# A minibinder on the strand edge of an Acidovorax DUF7684 protein

A helical tryptophan marks this site on the DUF7684 domain-containing protein from an unclassified Acidovorax, offering both a broad nonpolar face and a hydrogen-bond donor. The starting design, a 67-residue minibinder, sets its second helix against this ring, pairs its first strand with a target strand, and rests its first helix on the target's C-terminal helix.

Target sequence: MPDVADGAPWRVVVIAEMGVDPRWQAQVSTWMVRSGCLYMMAWGEDCSSWDDMVDWALIEEFHFEDIPEERFVMTTWHEGCALAEVFHFCKHCAFHHRIEIVRTVLLHIAQHPAEQVTVQAYLQA

Starting binder: MKKKKKTEEELIEELEKKGQALQAIHIRKNEDGNYEIAGMSPVPNKKGLDEEKLKKFFDSFSKVLKQ

In silico complex, binder last:
């Protein structure tokens, strides 16, 4: 099994432009918890469900026991705002008090890929 | 003019100076109803980012997509 914590700690903005299958969402959320994600920010369609699912994955990963500080995943969900505001929040607020987060992932869930535009929007925000 | 006050390259260079990496992953639902990676955005110049570690990260995510 690859060492999913071999990379630097990361944070993610989930850009949900469509709803997703809850089972798949749970699998992705578990992956985030196991792969060194320390901050997940959700925006878009049913974005609070992403917050809930990551919280559940974290609790389940540690068997309803104490979660080590270095493995805790902060989660937020952002309604009623432009995506650029979430990117701004990510750049200025999405930190861990002990661990420097060095990787930002933009997870765009949509029928039409827009990876270059998404990166540009983050950089410009 | 409004599209380019700083170039994308200049903004990426600023991230690299901070030791930061940025990546976009685009997911769509295919005709079979399964989720797949539809695209990945460029990885900035490699200061502070290891291509082997990035590949391992991508590979672990790909396993999730292949329920």
């Amino acid at each position: 099994m690859p060492d999913v914590a071999d990379g630097a700690p990361w944070r993610v903005v989930v850009i949900a432009e469509m709803g997703v299958d809850p089972r798949w969402q749970a699998q992705v959320s578990t992956w985030m918890v196991r792969s060194g994600c320390l901050y997940m920010m959700a925006w878009g369609e049913d974005c609070s469900s992403w917050d809930d699912m990551v919280d559940w994955a974290l609790i389940e990963e540690f068997h309803f026991e104490d979660i080590p500080e270095e493995r805790f995943v902060m989660t937020t969900w952002h309604e009623g705002c432009a995506l650029a505001e979430v990117f701004h929040f990510c750049k200025h607020c999405a930190f861990h008090h002990r661990i420097e987060i060095v990787r930002t992932v933009l997870l765009h869930i949509a029928q039409h890929p827009a990876e270059q535009v998404t990166v540009q929007a983050y950089l410009q925000a | 003019m409004k599209k380019k006050k700083k170039t994308e390259e200049e903004l990426i260079e600023e991230l690299e100076k901070k030791g930061q990496a940025l990546q976009a992953i685009h997911i769509r639902k295919n005709e079979d109803g399964n989720y797949e990676i539809a695209g990945m955005s460029p990885v900035p110049n490699k200061k502070g980012l290891d291509e082997e570690k990035l590949k391992k990260f991508f590979d672990s995510f790909s396993k999730v997509l292949k329920q």

Every structure here, and every gain, loss or lack of change, is computed rather than measured. Each variant is made from the best design so far and compared with it, and only improvements are carried forward.

## Glycine 19 to alanine

Mutating binder glycine 19 to alanine is predicted to weaken binding. The loop glycine grazes target Val102, whereas alanine has no lasting partner, and binder Leu11 and Leu15 both leave target Leu123. The loop may need glycine's flexibility to position the first helix.

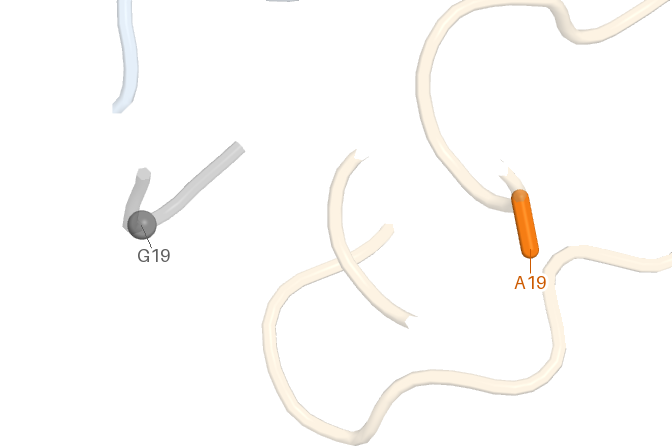
Glycine 19 to alanine, with the old binder overlaid on the new pose, the old residue gray and the new orange; target residues, blue in close-ups, are too distant to draw. Throughout, dashed lines are the polar contacts of just the one model drawn; some don't hold up in repeat predictions, and the text doesn't count them.

## Alanine 21 to isoleucine

Changing alanine 21 to isoleucine is computed to be neutral. This first-strand residue keeps its backbone hydrogen bonds to target Val102 and Thr104, and the larger side chain reaches Arg103 without evident benefit.

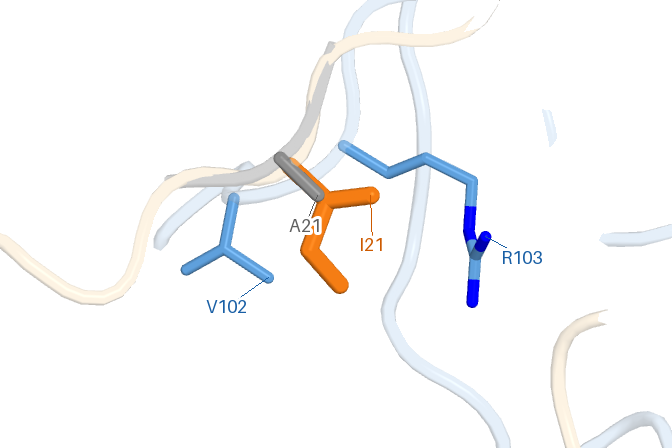
Alanine 21 to isoleucine, with target Val102 and Arg103.

## Isoleucine 25 to leucine

With isoleucine 25 to leucine, the modelled interaction stays about the same. Strand pairing with target Leu106 and His108 survives, as does contact with Leu107. Contact with target Val105 lapses, and binder Ile27 leaves target Ile109, but both losses seem tolerable.

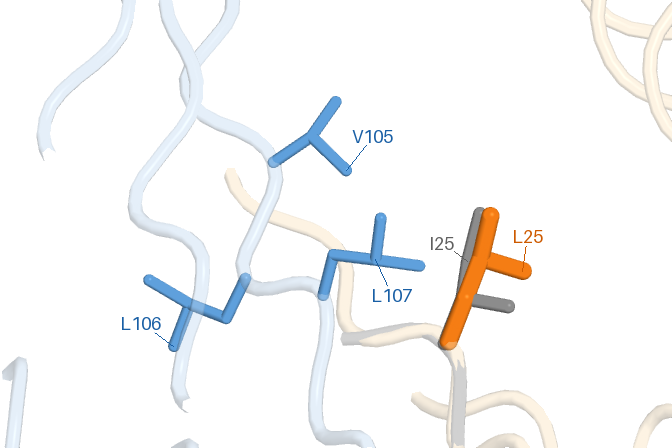
Isoleucine 25 to leucine, with target Val105, Leu106 and Leu107.

## Glutamine 67 to histidine

Glutamine 67 to histidine leaves predicted binding essentially unchanged. The binder's terminal glutamine lies against target Gln27, while histidine finds no regular partner, suggesting that this contact contributes little.

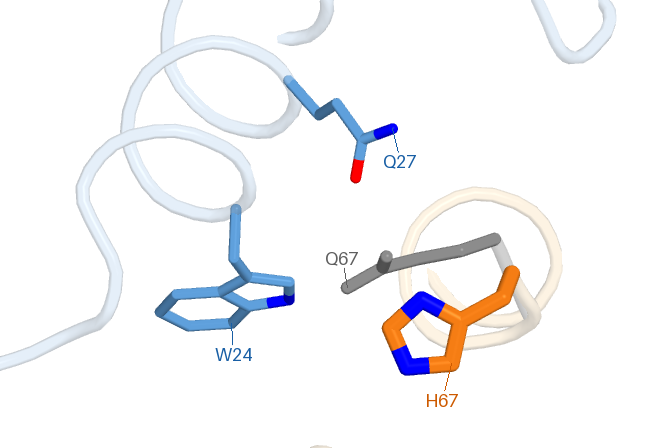
Glutamine 67 to histidine, with target Trp24 and Gln27.

## Tyrosine 35 to leucine

On the second strand, tyrosine 35 to leucine is computed to make little difference. Leucine still covers target Val20 and Trp24 but loses Asp21, including the hydrogen bond to its backbone. Binder Phe57 leaves target Trp10 and Val105, and binder Ser60 loses its bond to target Trp31. New contacts may compensate: binder Lys47 bonds to target Arg103, and binder Leu49 meets target Val4 and Ala5.

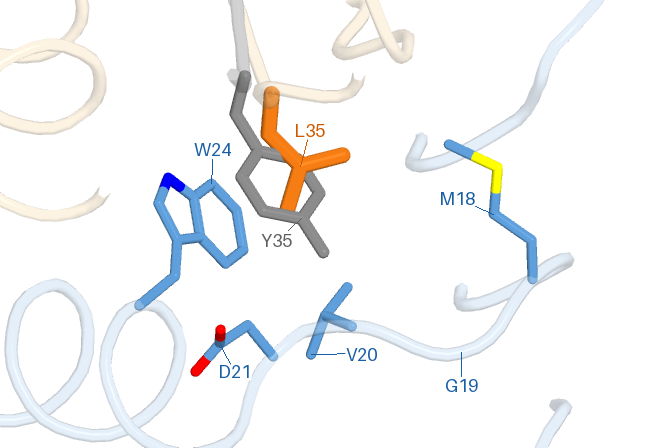
Tyrosine 35 to leucine, with target Val20, Asp21 and Trp24.

## Leucine 49 to aspartate

The modelled interaction holds level on changing leucine 49 to aspartate. This loop leucine only brushes target Arg103, and aspartate forms no lasting salt bridge despite its complementary charge. Meanwhile, target Leu123 exchanges binder Leu15 for Glu8.

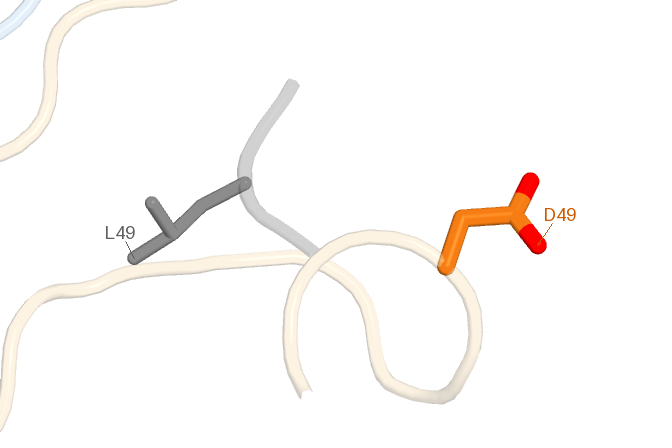
Leucine 49 to aspartate, with the old binder overlaid on the new pose and no target residue near enough to draw.

## Glutamate 8 to tyrosine

In the first helix, glutamate 8 to tyrosine is predicted to be neutral. The ring settles on target Val119 and Leu123, which glutamate only skims, and binder Lys47 and Leu49 also gain contacts. These gains may be offset as binder Gln20 leaves target Ile101 and Val102, and binder Phe57 leaves target Trp10.

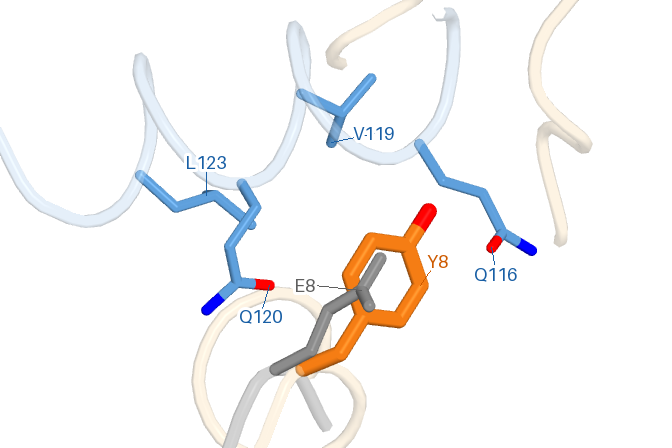
Glutamate 8 to tyrosine, with target Gln116, Val119, Gln120 and Leu123.

## Glutamine 23 to serine

Shortening glutamine 23 to serine has no clear computed effect. This strand position holds target Thr104 and Leu106 through backbone hydrogen bonds, which serine also supplies. Binder Ile27 loses contact with target Leu107 at no apparent cost.

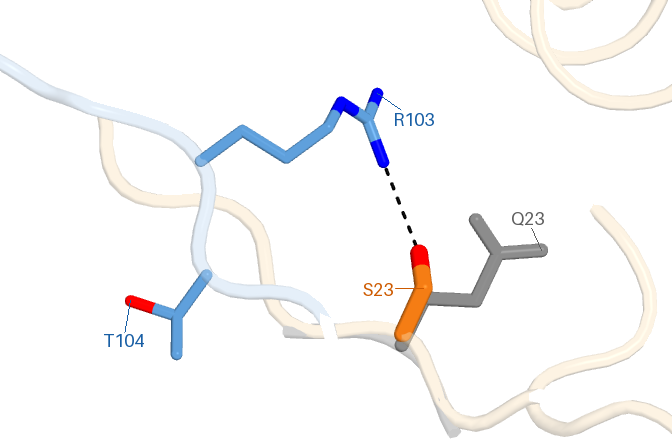
Glutamine 23 to serine, with target Arg103 and Thr104.

## Glutamine 23 to glutamate

Glutamine 23 to glutamate also leaves predicted binding about level. The strand pairing persists, and the acidic side chain lies against target Arg103, though without a salt bridge. Binder Gln20 loses its hydrogen bond to the backbone of target Ile101.

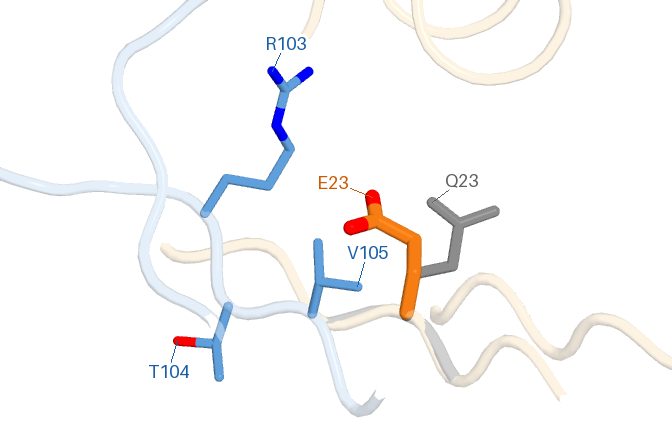
Glutamine 23 to glutamate, with target Arg103, Thr104 and Val105.

## Lysine 53 to asparagine

In the second helix, lysine 53 to asparagine is computed to be neutral. Lysine rests on target Asp6 and bonds to its backbone, while the shorter asparagine scarcely reaches it. Elsewhere, binder Glu8 gains target Leu123 and binder Ile27 loses target Ile109.

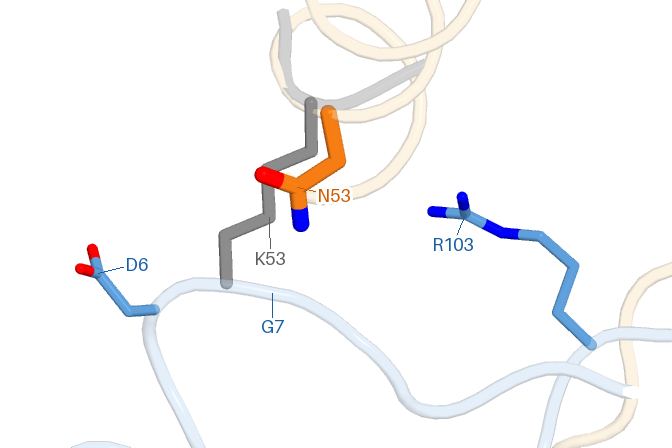
Lysine 53 to asparagine, with target Asp6, Gly7 and Arg103.

## Lysine 53 to leucine

With lysine 53 to leucine, the modelled interaction is again little changed. Leucine trades target Asp6 for Arg103, touching it and bonding to it through the binder backbone. Both variants at this position suggest that lysine's hold on Asp6 is dispensable.

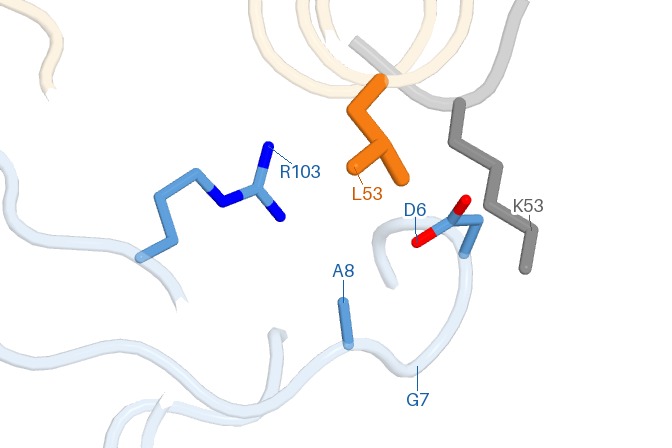
Lysine 53 to leucine, with target Asp6, Ala8 and Arg103.

## Arginine 28 to glutamine

Arginine 28 to glutamine makes no appreciable difference to predicted binding. Near the end of the first strand, arginine leans on target Gln111, whereas glutamine only grazes it and nearby residues. Binder His26 also leaves target Pro113, so neither contact appears essential.

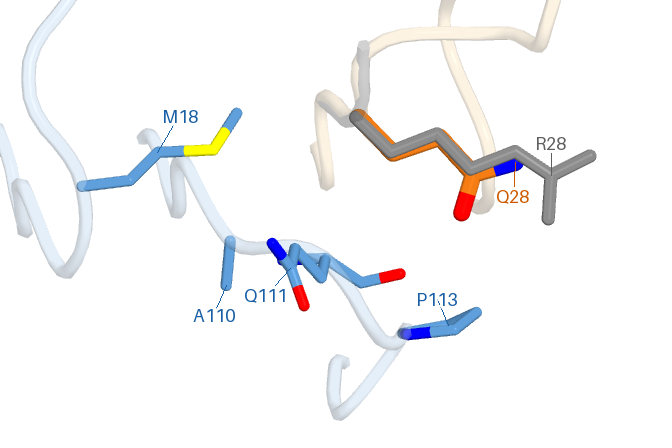
Arginine 28 to glutamine, with target Met18, Ala110, Gln111 and Pro113.

## Glutamine 23 to leucine

Glutamine 23 to leucine is predicted to strengthen binding, and this variant becomes the best design so far. The backbone bonds to target Thr104 and Leu106 are unchanged, binder Val43 gains target Val119, and binder Leu15 loses target Leu123. Leucine adds no contact of its own, so the cause is unclear. Since serine and glutamate are neutral, a medium-sized aliphatic side chain may help seat the strand in a way that polar ones do not.

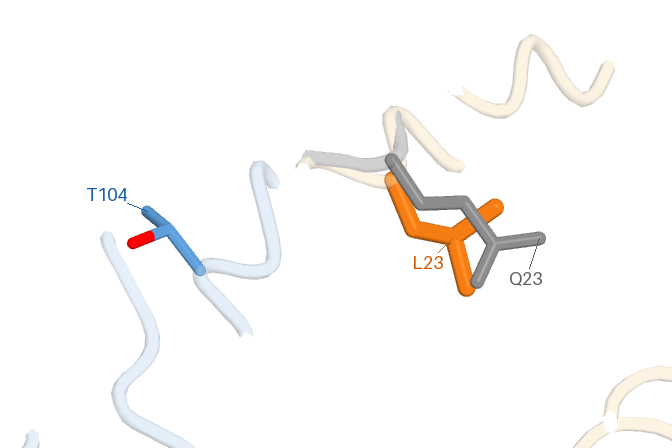
Glutamine 23 to leucine, with target Thr104.

## Leucine 22 to isoleucine

On changing leucine 22 to isoleucine, the modelled interaction gets stronger, and the mutation is kept alongside Leu23. The side chain stays on target Leu106, Tyr122 and Leu123 while giving up Thr104 and Val119. Binder Leu15 regains target Leu123 and binder Leu49 reaches target Ala8 and Val102, although binder His26 loses target Ala114 and Glu115. Beta-branched residues favor strands, so isoleucine may steady the pairing while still fitting this hydrophobic patch.

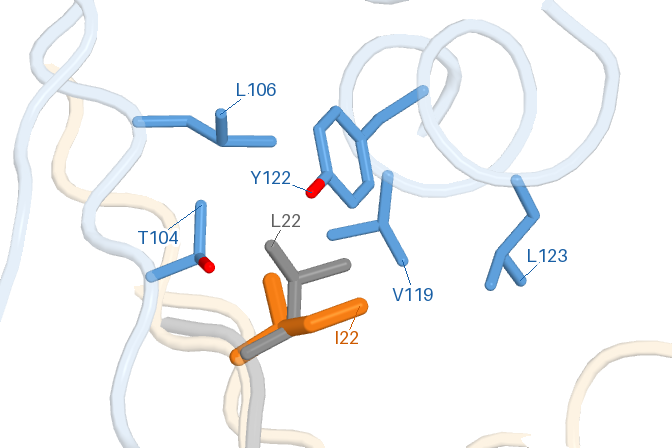
Leucine 22 to isoleucine, with target Thr104, Leu106, Val119, Tyr122 and Leu123.

## Leucine 23 to phenylalanine

Leucine 23 to phenylalanine is computed to be unfavorable, so leucine stays. The backbone bonds remain and the ring meets target Arg103. Binder Ile22, however, shifts from target Leu123 to Thr104 and Val119, and binder Leu49 leaves target Ala8 and Val102. Although binder Ile25 gains target Val105, the bulky ring may disturb more useful packing than it creates.

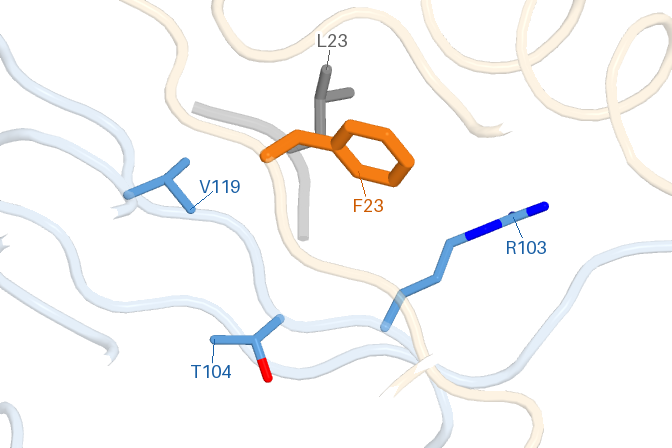
Leucine 23 to phenylalanine, with target Arg103, Thr104 and Val119.

## Phenylalanine 61 to tyrosine

With phenylalanine 61 to tyrosine, the modelled interaction gets weaker. From the second helix, phenylalanine nestles among target Val28, Trp31 and Leu107, whereas tyrosine touches only Gln27. The rearrangement spreads: binder His26 trades target His108 for His112, and binder Leu15 and Gln20 lose contacts. The nonpolar pocket probably cannot repay the cost of burying a hydroxyl group.

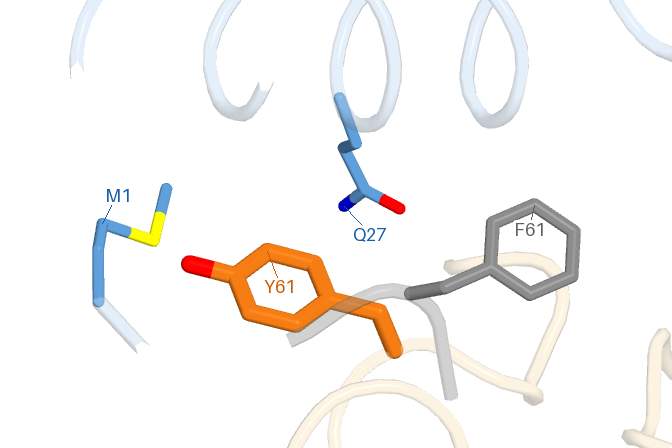
Phenylalanine 61 to tyrosine, with the old binder overlaid on the new pose, near target Met1 and Gln27.

## Phenylalanine 57 to tryptophan

One helical turn away, phenylalanine 57 to tryptophan is predicted to weaken binding. Both rings contact target Trp10, Trp31 and Val105, and the indole exchanges Arg103 for Ala5. Binder Val43 gains target Val119, but binder Gln20 and His26 lose their respective hydrogen bonds to target Ile101 and His108, and binder Leu49 leaves target Ala8. The larger ring may fit only by displacing other parts of the interface.

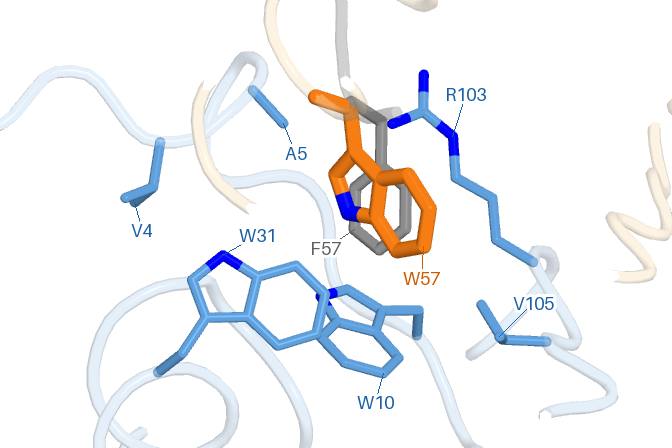
Phenylalanine 57 to tryptophan, with target Ala5, Trp10, Trp31, Arg103 and Val105.

## Lysine 29 to leucine

Lysine 29 to leucine is computed to be favorable and is carried forward. Either residue ends the first strand with a backbone hydrogen bond to target Gln111, so local contacts do not explain the gain. It may arise in a distant loop, where binder Lys47 now forms a salt bridge with target Glu100 and touches Val102, and the backbone of binder Gly48 bonds to target Arg103. In exchange, binder Leu49 leaves target Ala8 and Val102, and binder Tyr35 lies less closely against target Asp21.

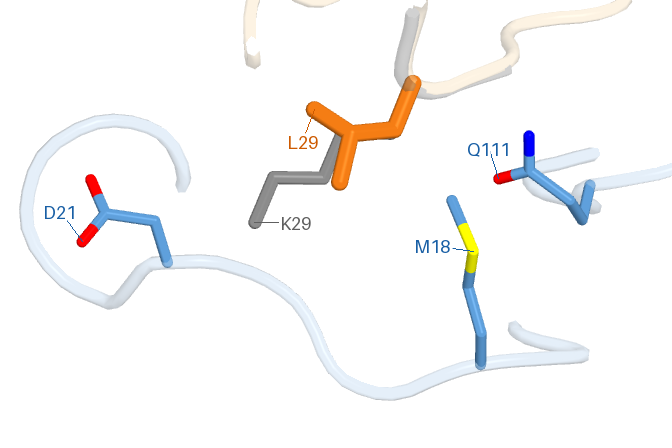
Lysine 29 to leucine, with target Met18, Asp21 and Gln111.

## What the target wants from a binder

The best design overall combines leucine 22 to isoleucine, glutamine 23 to leucine and lysine 29 to leucine. It is computed to be far more favorable than the start, and its interface is predicted with confidence.

Final binder: MKKKKKTEEELIEELEKKGQAILAIHIRLNEDGNYEIAGMSPVPNKKGLDEEKLKKFFDSFSKVLKQ

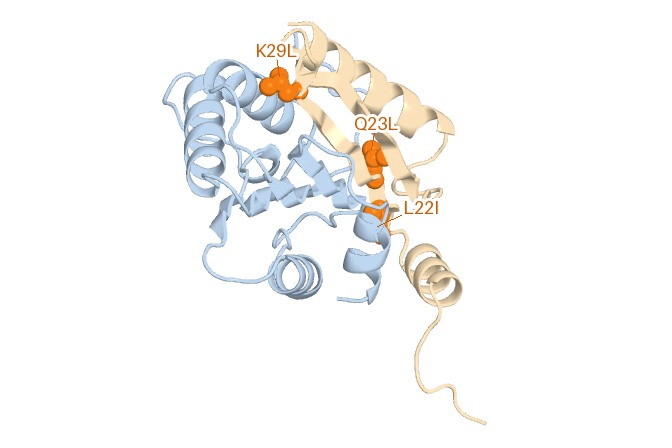
The whole final complex, with the target pale blue, the binder pale orange and the side chains that differ from the start as orange spheres.

The predictions favor a binder strand whose positions 21, 23, 25 and 27 pair with the target backbone from Val102 to Ala110. Aliphatic side chains do best at three places on this strand: isoleucine at 22, facing target Leu106, Tyr122 and Leu123, and leucine at 23 and 29, where the benefit seems indirect.

Around target Trp31, the tryptophan that marks the site, they favor phenylalanine at binder positions 57 and 61. Binder Ser60 adds a hydrogen bond to that ring and Val64 adds nonpolar cover, while binder Ile27, Tyr35 and Leu65 surround target Trp24.

The predictions disfavor a hydroxyl on the ring at binder position 61, a larger ring at 57, phenylalanine in place of Leu23, and alanine in place of Gly19. The mutations tried at the binder's polar positions 8, 28, 53 and 67 change little, and an added contact is not by itself a sign of stronger predicted binding.